# Designing an antibody against a Bacteroidota nucleotidyltransferase

The target is a nucleotidyltransferase from Bacteroidota, or possibly one domain of it. The binding site centres on a helix that mixes hydrophobic and charged side chains, together with the loop and strand that follow it.

Target sequence: MPALLTKEIIFKKLESNKSRLVDFGVQEIGLFGSYVNNQATEKSDIDLLVDFQKDKKTLRNYLRIVYFLEDLFDKKVELITKQSLSKHIGPHILKSVEYVSIAD

Starting antibody Fv: VH: QVQLQQSGPGLVKPSQTLSLTCAISGDSINFSDHDHNWIRQSPSRGLEWLGRILLLIGEFNDYALSVKSRITINPDTSKNQFSLQLNSVTPEDTAVYYCARRRLYRSPKAVIWGQGTLVTVSS VL: DIQMTQSPSSLSASVGDRVTITCRASQTTYTKIAWYQQKPGKAPKLLIYATSKLASGVPSRFSGSGSGTDFTLTISSLQPEDFATYYCQQSGATWTFGQGTKVEIK

The predicted pose of the binder on its target:
């Protein structure tokens, strides 16, 4: 029984729910930040990078993903789109991100 | 201790603009971690969400399709307020109007509502 | 978008009765729902969020359940103060309300 959420647990839960993520318009989703770097604490937010299916990047789909994942993990989720990555921090995030295996 | 206080006229003539204001006390208005909503209620339509403001993924306003052509929701951060304007009203827009605020993260076990404002659209 | 349909539209029950109200979404949502209580002249009050979680200060006689398109609010032992209208609401990305269920105490 884990007392602390781990990278491996996050990946398992994302993969187990991939059909719901696809229904919400996810093309690709990956983990970055403190959880992927083994620096997470009890207070750490879950940092995720998302790419949407064609024509599925909408405010409503974005919020469906966030609320579902926050309920799933019982933690705050910071959901970043690839399109919102800045030139200064984007390359760092892309180097560290580890993706969930979503078939297709 | 967050409270929402509504203000605005309760009688509006057909074809005019309905204008209401929602003032927030006990916290500063923040569009990135809360949505700020307008909802109305009438016997014929029940509770009907009209729209919200929030700043996410390059979007700021999100309006219900049924009113999208007539609605504007604006912030006034200097007064810690947000407003509703609904243009070209008809008697079908008669309702009790509510503002409401909700935190955007996983545990919004509190949704804060204004007191409600009855707006009658009549000659 | 998604329509939320409640059943029944109204009911009468005695103090102590178990009351069940259902809410059906027009399509599978994969989102959580909320339940609100509204008394005359007042704004809706949140009872249940995330389908099954009690809001702060809500008595434990209230419970929520469901998934997919079918959701239920249960009052295990109806009290005089539970006379009100109850609304389900899609509480995810959009705000879509059911038409309401009026609960009257006999």
């Amino acid at each position: 029984m884990p007392a602390l959420l781990t990278k491996e647990i996050i990946f398992k839960k994302l993969e187990s729910n991939k059909s719901r993520l696809v229904d919400f318009g996810v093309q690709e989703i990956g983990l970055f930040g403190s959880y992927v770097n083994n620096q997470a604490t009890e207070k750490s937010d879950i940092d995720l990078l998302v790419d949407f299916q064609k024509d599925k990047k909408t405010l409503r789909n974005y919020l469906r993903i966030v609320y579902f994942l926050e309920d799933l993990f019982d933690k705050k989720v910071e959901l970043i789109t690839k399109q919102s990555l800045s030139k200064h921090i984007g390359p760092h995030i892309l180097k560290s991100v580890e993706y969930v295996s979503i078939a297709d | 201790q967050v409270q929402l206080q509504q203000s605005g006229p309760g009688l509006v003539k057909p074809s005019q603009t309905l204008s209401l204001t929602c003032a927030i006390s006990g916290d500063s208005i923040n569009f990135s971690d809360h949505d700020h909503n307008w909802i109305r209620q009438s016997p014929s339509r029940g509770l009907e969400w009209l729209g919200r403001i929030l700043l996410l993924i390059g979007e700021f306003n999100d309006y219900a399709l049924s009113v999208k052509s007539r609605i504007t929701i604006n912030p006034d951060t200097s007064k810690n307020q947000f407003s509703l304007q609904l243009n070209s009203v008809t008697p079908e827009d008669t309702a009790v109007y509510y503002c409401a605020r909700r935190r955007l993260y996983r545990s919004p076990k509190a949704v804060i509502w204004g007191q409600g404002t009855l707006v009658t659209v009549s000659s | 978008d998604i329509q939320m349909t409640q059943s029944p539209s109204s009911l009468s029950a005695s103090v102590g009765d178990r009351v069940t109200i259902t809410c059906r979404a027009s399509q599978t949502t994969y989102t959580k729902i909320a339940w609100y209580q509204q008394k005359p002249g007042k704004a809706p009050k949140l009872l249940i969020y995330a389908t099954s979680k009690l809001a702060s200060g809500v008595p434990s006689r209230f419970s929520g359940s469901g998934s997919g398109t079918d959701f239920t609010l249960t009052i295990s032992s109806l009290q005089p103060e539970d006379f009100a209208t109850y609304y389900c609401q899609q509480s995810g990305a959009t705000w879509t309300f059911g038409q309401g269920t009026k609960v009257e105490i006999k």

Every structure and binding outcome here is a computational prediction, with no measurement behind it. Numbering runs sequentially along each chain. H: and L: mark the antibody's heavy and light chains, and residues without a prefix belong to the target. Each trial is built on and compared with the baseline, the best design so far.

## The hydrophobic patch and the acidic edge

Trial 1. H:I57, in CDR-H2, rests against L59 and Y62, while H:L104, in CDR-H3, touches L63. Is H:I57V/H:L104F predicted to compromise binding relative to the baseline?

Result: Yes, it is, and no reliable pose emerges. Valine may cover too little of the hydrophobic patch, or phenylalanine may crowd it, but the pair cannot tell us which.

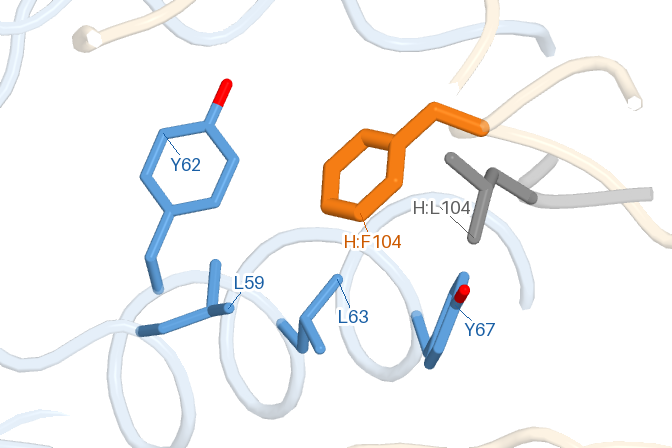
H:L104F near L59, Y62, L63 and Y67, with the old side chain gray, the new one orange and target residues blue. Throughout, dashed lines are the polar contacts of just the one model drawn; some don't hold up in repeat predictions, and the text doesn't count them.

Trial 2. In CDR-L1, L:K32 lies against D71 and forms a salt bridge with it, while L:I33 has no steady contact. Does L:K32G/L:I33V make the antibody a less effective binder in the prediction?

Result: Yes, it is predicted to be less effective, and its placement is uncertain. Glycine gives up both charge and packing, though the smaller neighbour could also unsettle the loop.

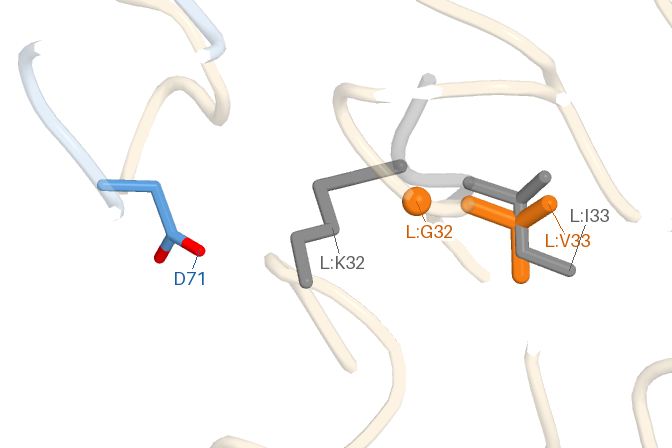
L:K32G/L:I33V near D71, laid onto the baseline's pose.

Trial 3. H:L56, in CDR-H2, touches Y62, and L:T94, in CDR-L3, touches R60. Can H:L56I/L:T94K be expected to out-bind the baseline?

Result: No, predicted binding falls short, with no dependable docking. Lysine would put a positive charge beside R60, so repulsion is a plausible cause.

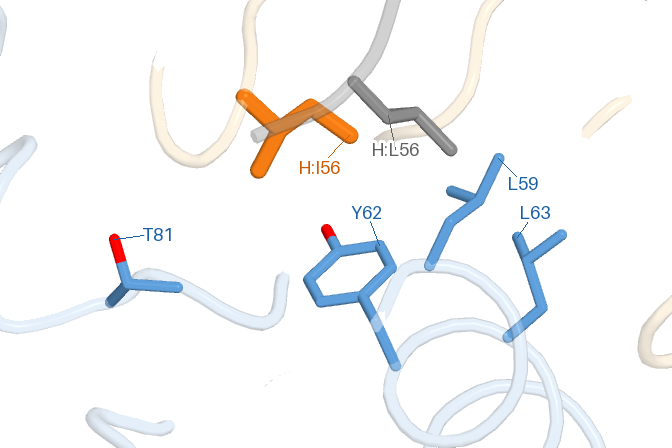
H:L56I near L59, Y62, L63 and T81.

Trial 4. H:L56 and H:I57 both lean on Y62, and H:I57 also reaches L59. Is H:L56A/H:I57Y predicted to strengthen or weaken binding?

Result: It is predicted to weaken it, and the complex cannot be modelled with confidence. Shrinking one side chain while enlarging the next may spoil the fit around Y62.

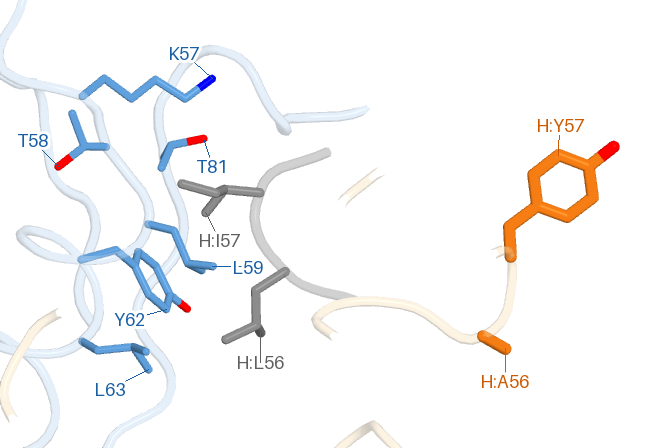
H:L56A/H:I57Y near K57, L59, Y62 and T81, laid onto the baseline's pose.

Trial 5. H:R106, in CDR-H3, lies against E70, D74 and K75, with a backbone hydrogen bond to E70 and a salt bridge to D74. L:K32 pairs with D71. Does H:R106K/L:K32N compromise predicted binding?

Result: Yes, the prediction worsens and offers no trustworthy pose. Lysine lacks arginine's broad hydrogen-bonding head and asparagine is uncharged, so either could loosen the hold on this acidic edge. The starting design remains the baseline.

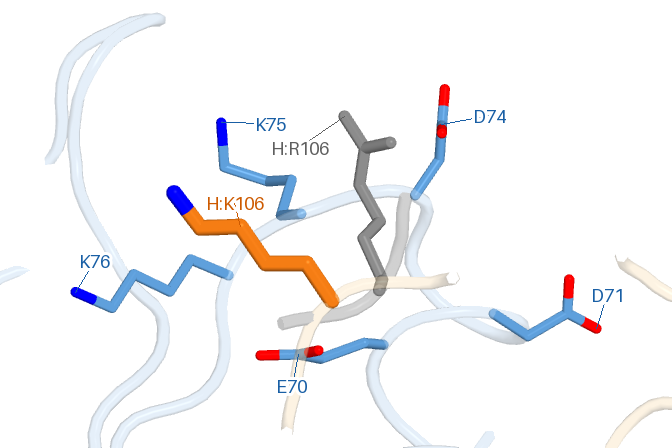
H:R106K near E70, D71, D74, K75 and K76, laid onto the baseline's pose.

## CDR-H3 and its neighbours

Trial 6. H:P108, in CDR-H3, makes no steady contact with the target. Is H:P108D predicted to render the antibody less effective at binding?

Result: No, it is predicted to be more effective, and it becomes the baseline. The aspartate has no steady contact either. Elsewhere, H:I57 gains K57 and T58, and L:Y30 settles against Y67, while L:K32 loses its salt bridge and L:A93 leaves L63. The contacts offer no direct explanation, but removing a rigid proline may let the loop sit differently. Evidently this design can do without the L:K32 salt bridge.

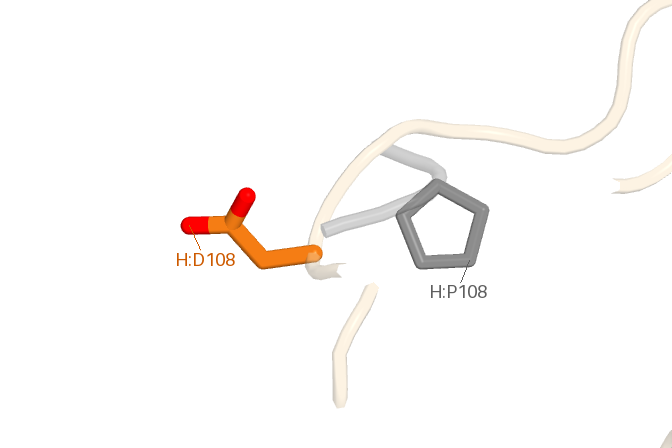
H:P108D, with the old binder laid onto the new pose and no target residue close enough to draw.

Trial 7. H:R52, in CDR-H2, only grazes R60 and L63, while H:Y105, in CDR-H3, lies against V66 and K76. Can H:R52V/H:Y105V out-bind the baseline in the model?

Result: No, predicted binding falls far short, and no convincing pose remains. Valine probably cannot span the surface that the tyrosine ring covers, although losing the arginine may matter too.

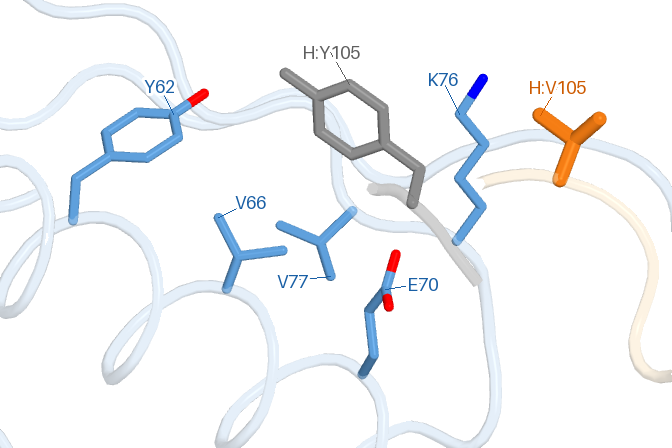
H:Y105V near Y62, V66, E70, K76 and V77, laid onto the baseline's pose.

Trial 8. Neither H:L55, in CDR-H2, nor H:S107, in CDR-H3, touches the target steadily. Is H:L55F/H:S107R predicted to strengthen or weaken binding?

Result: It is predicted to strengthen it, and both substitutions join the baseline. H:F55 has no steady contact, but H:R107 lies against Y67 and forms a salt bridge with D71. H:R52 and H:L54 now meet L63, and L:K32 gains a backbone hydrogen bond to D71. The L:D1 salt bridge to R60 goes, as do the contacts of L:Y30 with R20 and D71. Arginine suits an aromatic ring beside an acid, making it the likelier contributor, though it is never tested alone.

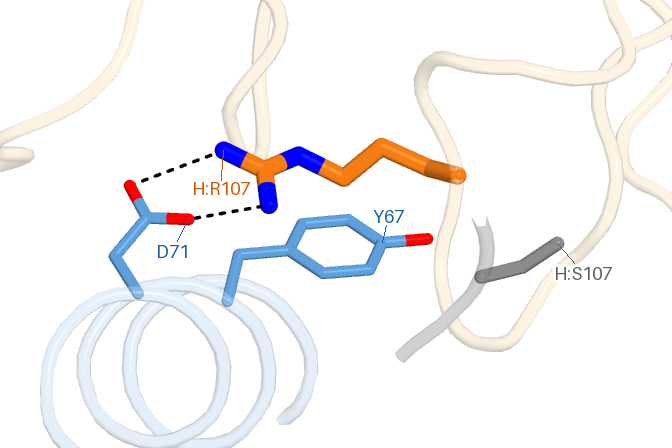
H:S107R near Y67 and D71, with the old binder laid onto the new pose.

Trial 9. H:L104 now makes a backbone hydrogen bond with Y67. Is H:L104R expected to compromise binding?

Result: Yes, predicted binding suffers badly. The arginine touches Y67 and forms a salt bridge with E70, but it also comes close to the positive K76. The pose shifts: H:D33 pairs with K76, while CDR-H2 loses contacts with L59 and L63. The new charge pairs apparently do not repay the lost hydrophobic packing.

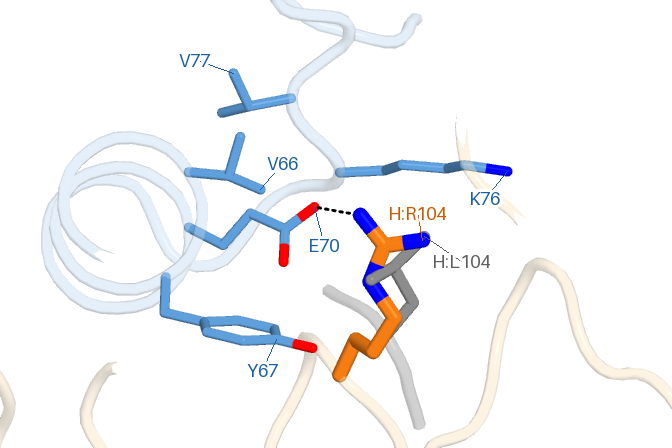
H:L104R near V66, Y67, E70 and K76, with the old binder laid onto the new pose.

Trial 10. H:Y105 now hydrogen-bonds to Y62 and lies across V66, K76 and V77. Does H:Y105L make the modelled antibody less effective at binding?

Result: Yes, it is predicted to be much less effective. Leucine merely brushes K76, and H:R107 loses both Y67 and D71, despite some new contacts from H:I57 and L:Y30. This single substitution suggests that hydrophobicity is not enough here, and that tyrosine's ring and hydroxyl help anchor the loop.

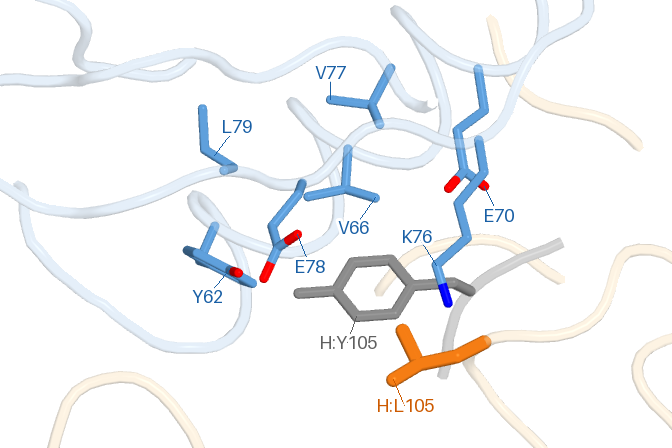
H:Y105L near Y62, V66, K76 and V77.

Trial 11. H:Y105 has those same partners, and L:G92, in CDR-L3, just skims Y67. Can H:Y105S/L:G92D be expected to out-bind the baseline?

Result: No, it is predicted to fall well short, and its position on the target is unresolved. Serine keeps a hydroxyl but lacks tyrosine's reach and packing surface. The added aspartate may also contribute.

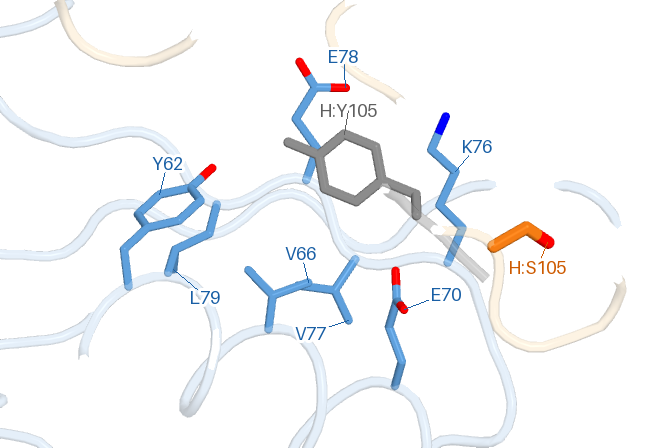
H:Y105S near Y62, V66, K76 and V77.

## CDR-H2 and CDR-L3 along the helix

Trial 12. H:D33, in CDR-H1, has no steady contact, while H:L56 now rests on L59 and Y62. Is H:D33N/H:L56I predicted to strengthen or weaken binding?

Result: It is predicted to strengthen it, and the pair is carried forward. H:N33 has no steady contact, and H:I56 keeps only Y62, so the contacts do not explain the gain. Isoleucine is at least acceptable here, which casts more suspicion on L:T94K in trial 3, although the baseline has since changed.

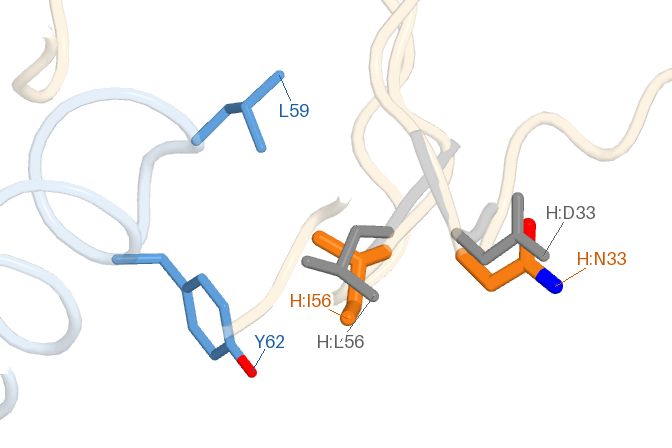
H:D33N/H:L56I, with target residues L59 and Y62.

Trial 13. L:G92 still has only a glancing contact with Y67. Does L:G92D on its own compromise predicted binding?

Result: Yes, the prediction is far worse. The aspartate hardly touches L63, R64 and Y67, and forms no salt bridge. L:Y30 gains R20, but H:R52 leaves L63 and H:R106 loses D74 and K75. The loop may need glycine's small size or backbone freedom.

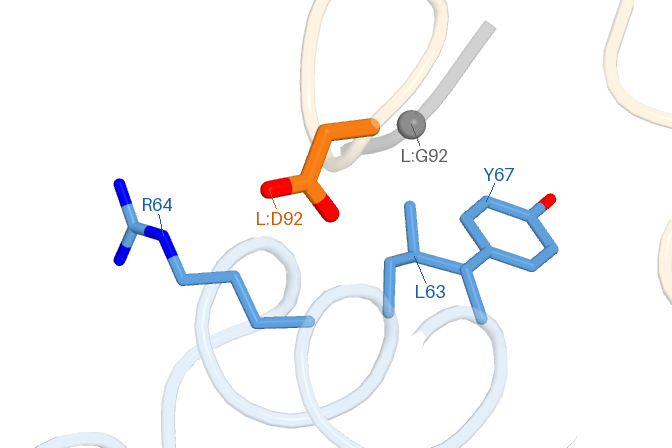
L:G92D near L63, R64 and Y67.

Trial 14. H:I57 now nestles among K57, T58, Y62 and T81, and L:G92 skims Y67. Is H:I57F/L:G92D predicted to render the antibody less effective?

Result: Yes, predicted binding is far weaker, and the pose shifts. H:F57 reaches F52 and keeps K57 and T58, but loses Y62 and T81. L:D92 forms a salt bridge with R60, while H:R52 and H:L54 come away from L63. Because L:G92D fares poorly alone, the loss cannot be pinned on phenylalanine.

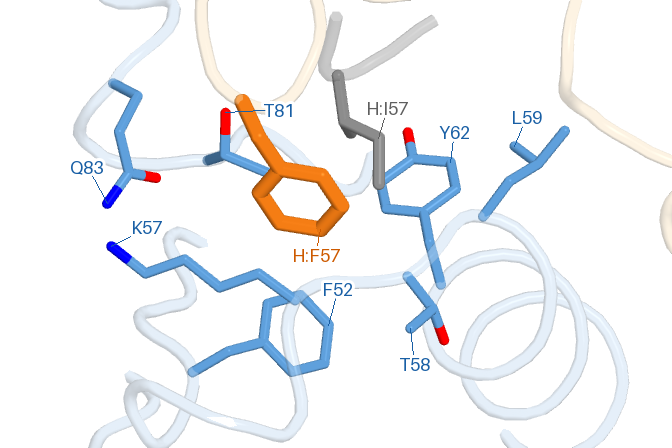
H:I57F near F52, K57, T58, Y62 and T81.

Trial 15. H:I57 has the same contacts, and L:S91, in CDR-L3, lightly touches Y67. Can H:I57F/L:S91R out-bind the baseline in the prediction?

Result: No, predicted binding falls far short. H:F57 keeps K57, Y62 and T81, L:R91 pairs with E70, and L:T31 gains Y67. However, H:R52 and H:L54 again lose L63, and H:E59 leaves T58. Either larger side chain could be prying CDR-H2 off the helix.

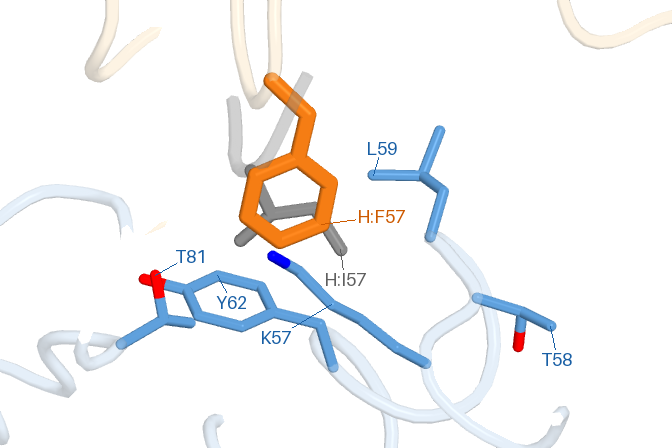
H:I57F near K57, T58, L59, Y62 and T81.

Trial 16. H:I57 sits among K57, T58, Y62 and T81. H:Y105 hydrogen-bonds to Y62 and covers V66, K76, V77 and E78. Is H:I57F/H:Y105S predicted to strengthen or weaken binding?

Result: It is predicted to weaken it greatly, and the antibody adopts a different pose. H:F57 touches F52, K57 and T58, while H:S105 hydrogen-bonds to E70. Neither holds Y62 any longer, which plausibly removes an anchor shared by both loops.

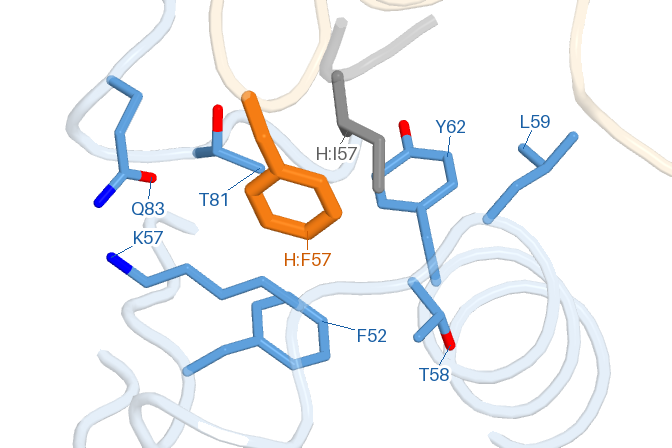
H:I57F near F52, K57, T58, L59 and Y62.

## The whole interface

The best design is the one from trial 12, carrying H:D33N/H:L55F/H:L56I/H:S107R/H:P108D. It is predicted to bind far better than the starting antibody, and its interface is modelled with confidence.

Final design: VH: QVQLQQSGPGLVKPSQTLSLTCAISGDSINFSNHDHNWIRQSPSRGLEWLGRILFIIGEFNDYALSVKSRITINPDTSKNQFSLQLNSVTPEDTAVYYCARRRLYRRDKAVIWGQGTLVTVSS VL: DIQMTQSPSSLSASVGDRVTITCRASQTTYTKIAWYQQKPGKAPKLLIYATSKLASGVPSRFSGSGSGTDFTLTISSLQPEDFATYYCQQSGATWTFGQGTKVEIK

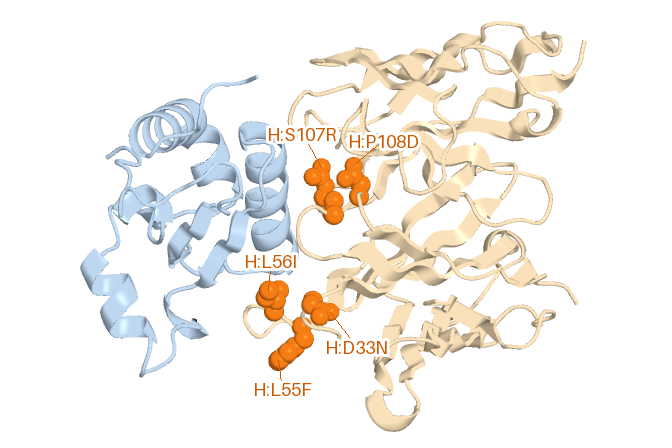
The final complex, with the target pale blue, the binder pale orange and the side chains that differ from the start shown as orange spheres.

The predictions favor tyrosine at H:105, bonding to Y62 and covering V66 and the stretch from K76 to E78. Every variant that replaces it fares far worse. They also favor aliphatic side chains on the hydrophobic patch, with H:L54 on L59 and L63, and H:I56 and H:I57 on Y62. No replacement for H:I57 helps, though none is tested alone.

At the acidic edge, the favored design offers positive charge: H:R106 and L:K53 pair with D74, and H:R107 pairs with D71 while lying against Y67. L:Y30 adds aromatic packing on Y67 and F68. At the helix's other end, R60 meets the acidic H:D62 and the small, neutral L:A93 and L:T94. Away from direct contact, aspartate is preferred to proline at H:108.

The predictions argue against arginine at H:104 and aspartate at L:92, and less firmly against lysine at L:94 and aromatic bulk at H:57. Above all, they disfavor gaining a salt bridge at the cost of CDR-H2's packing on the helix.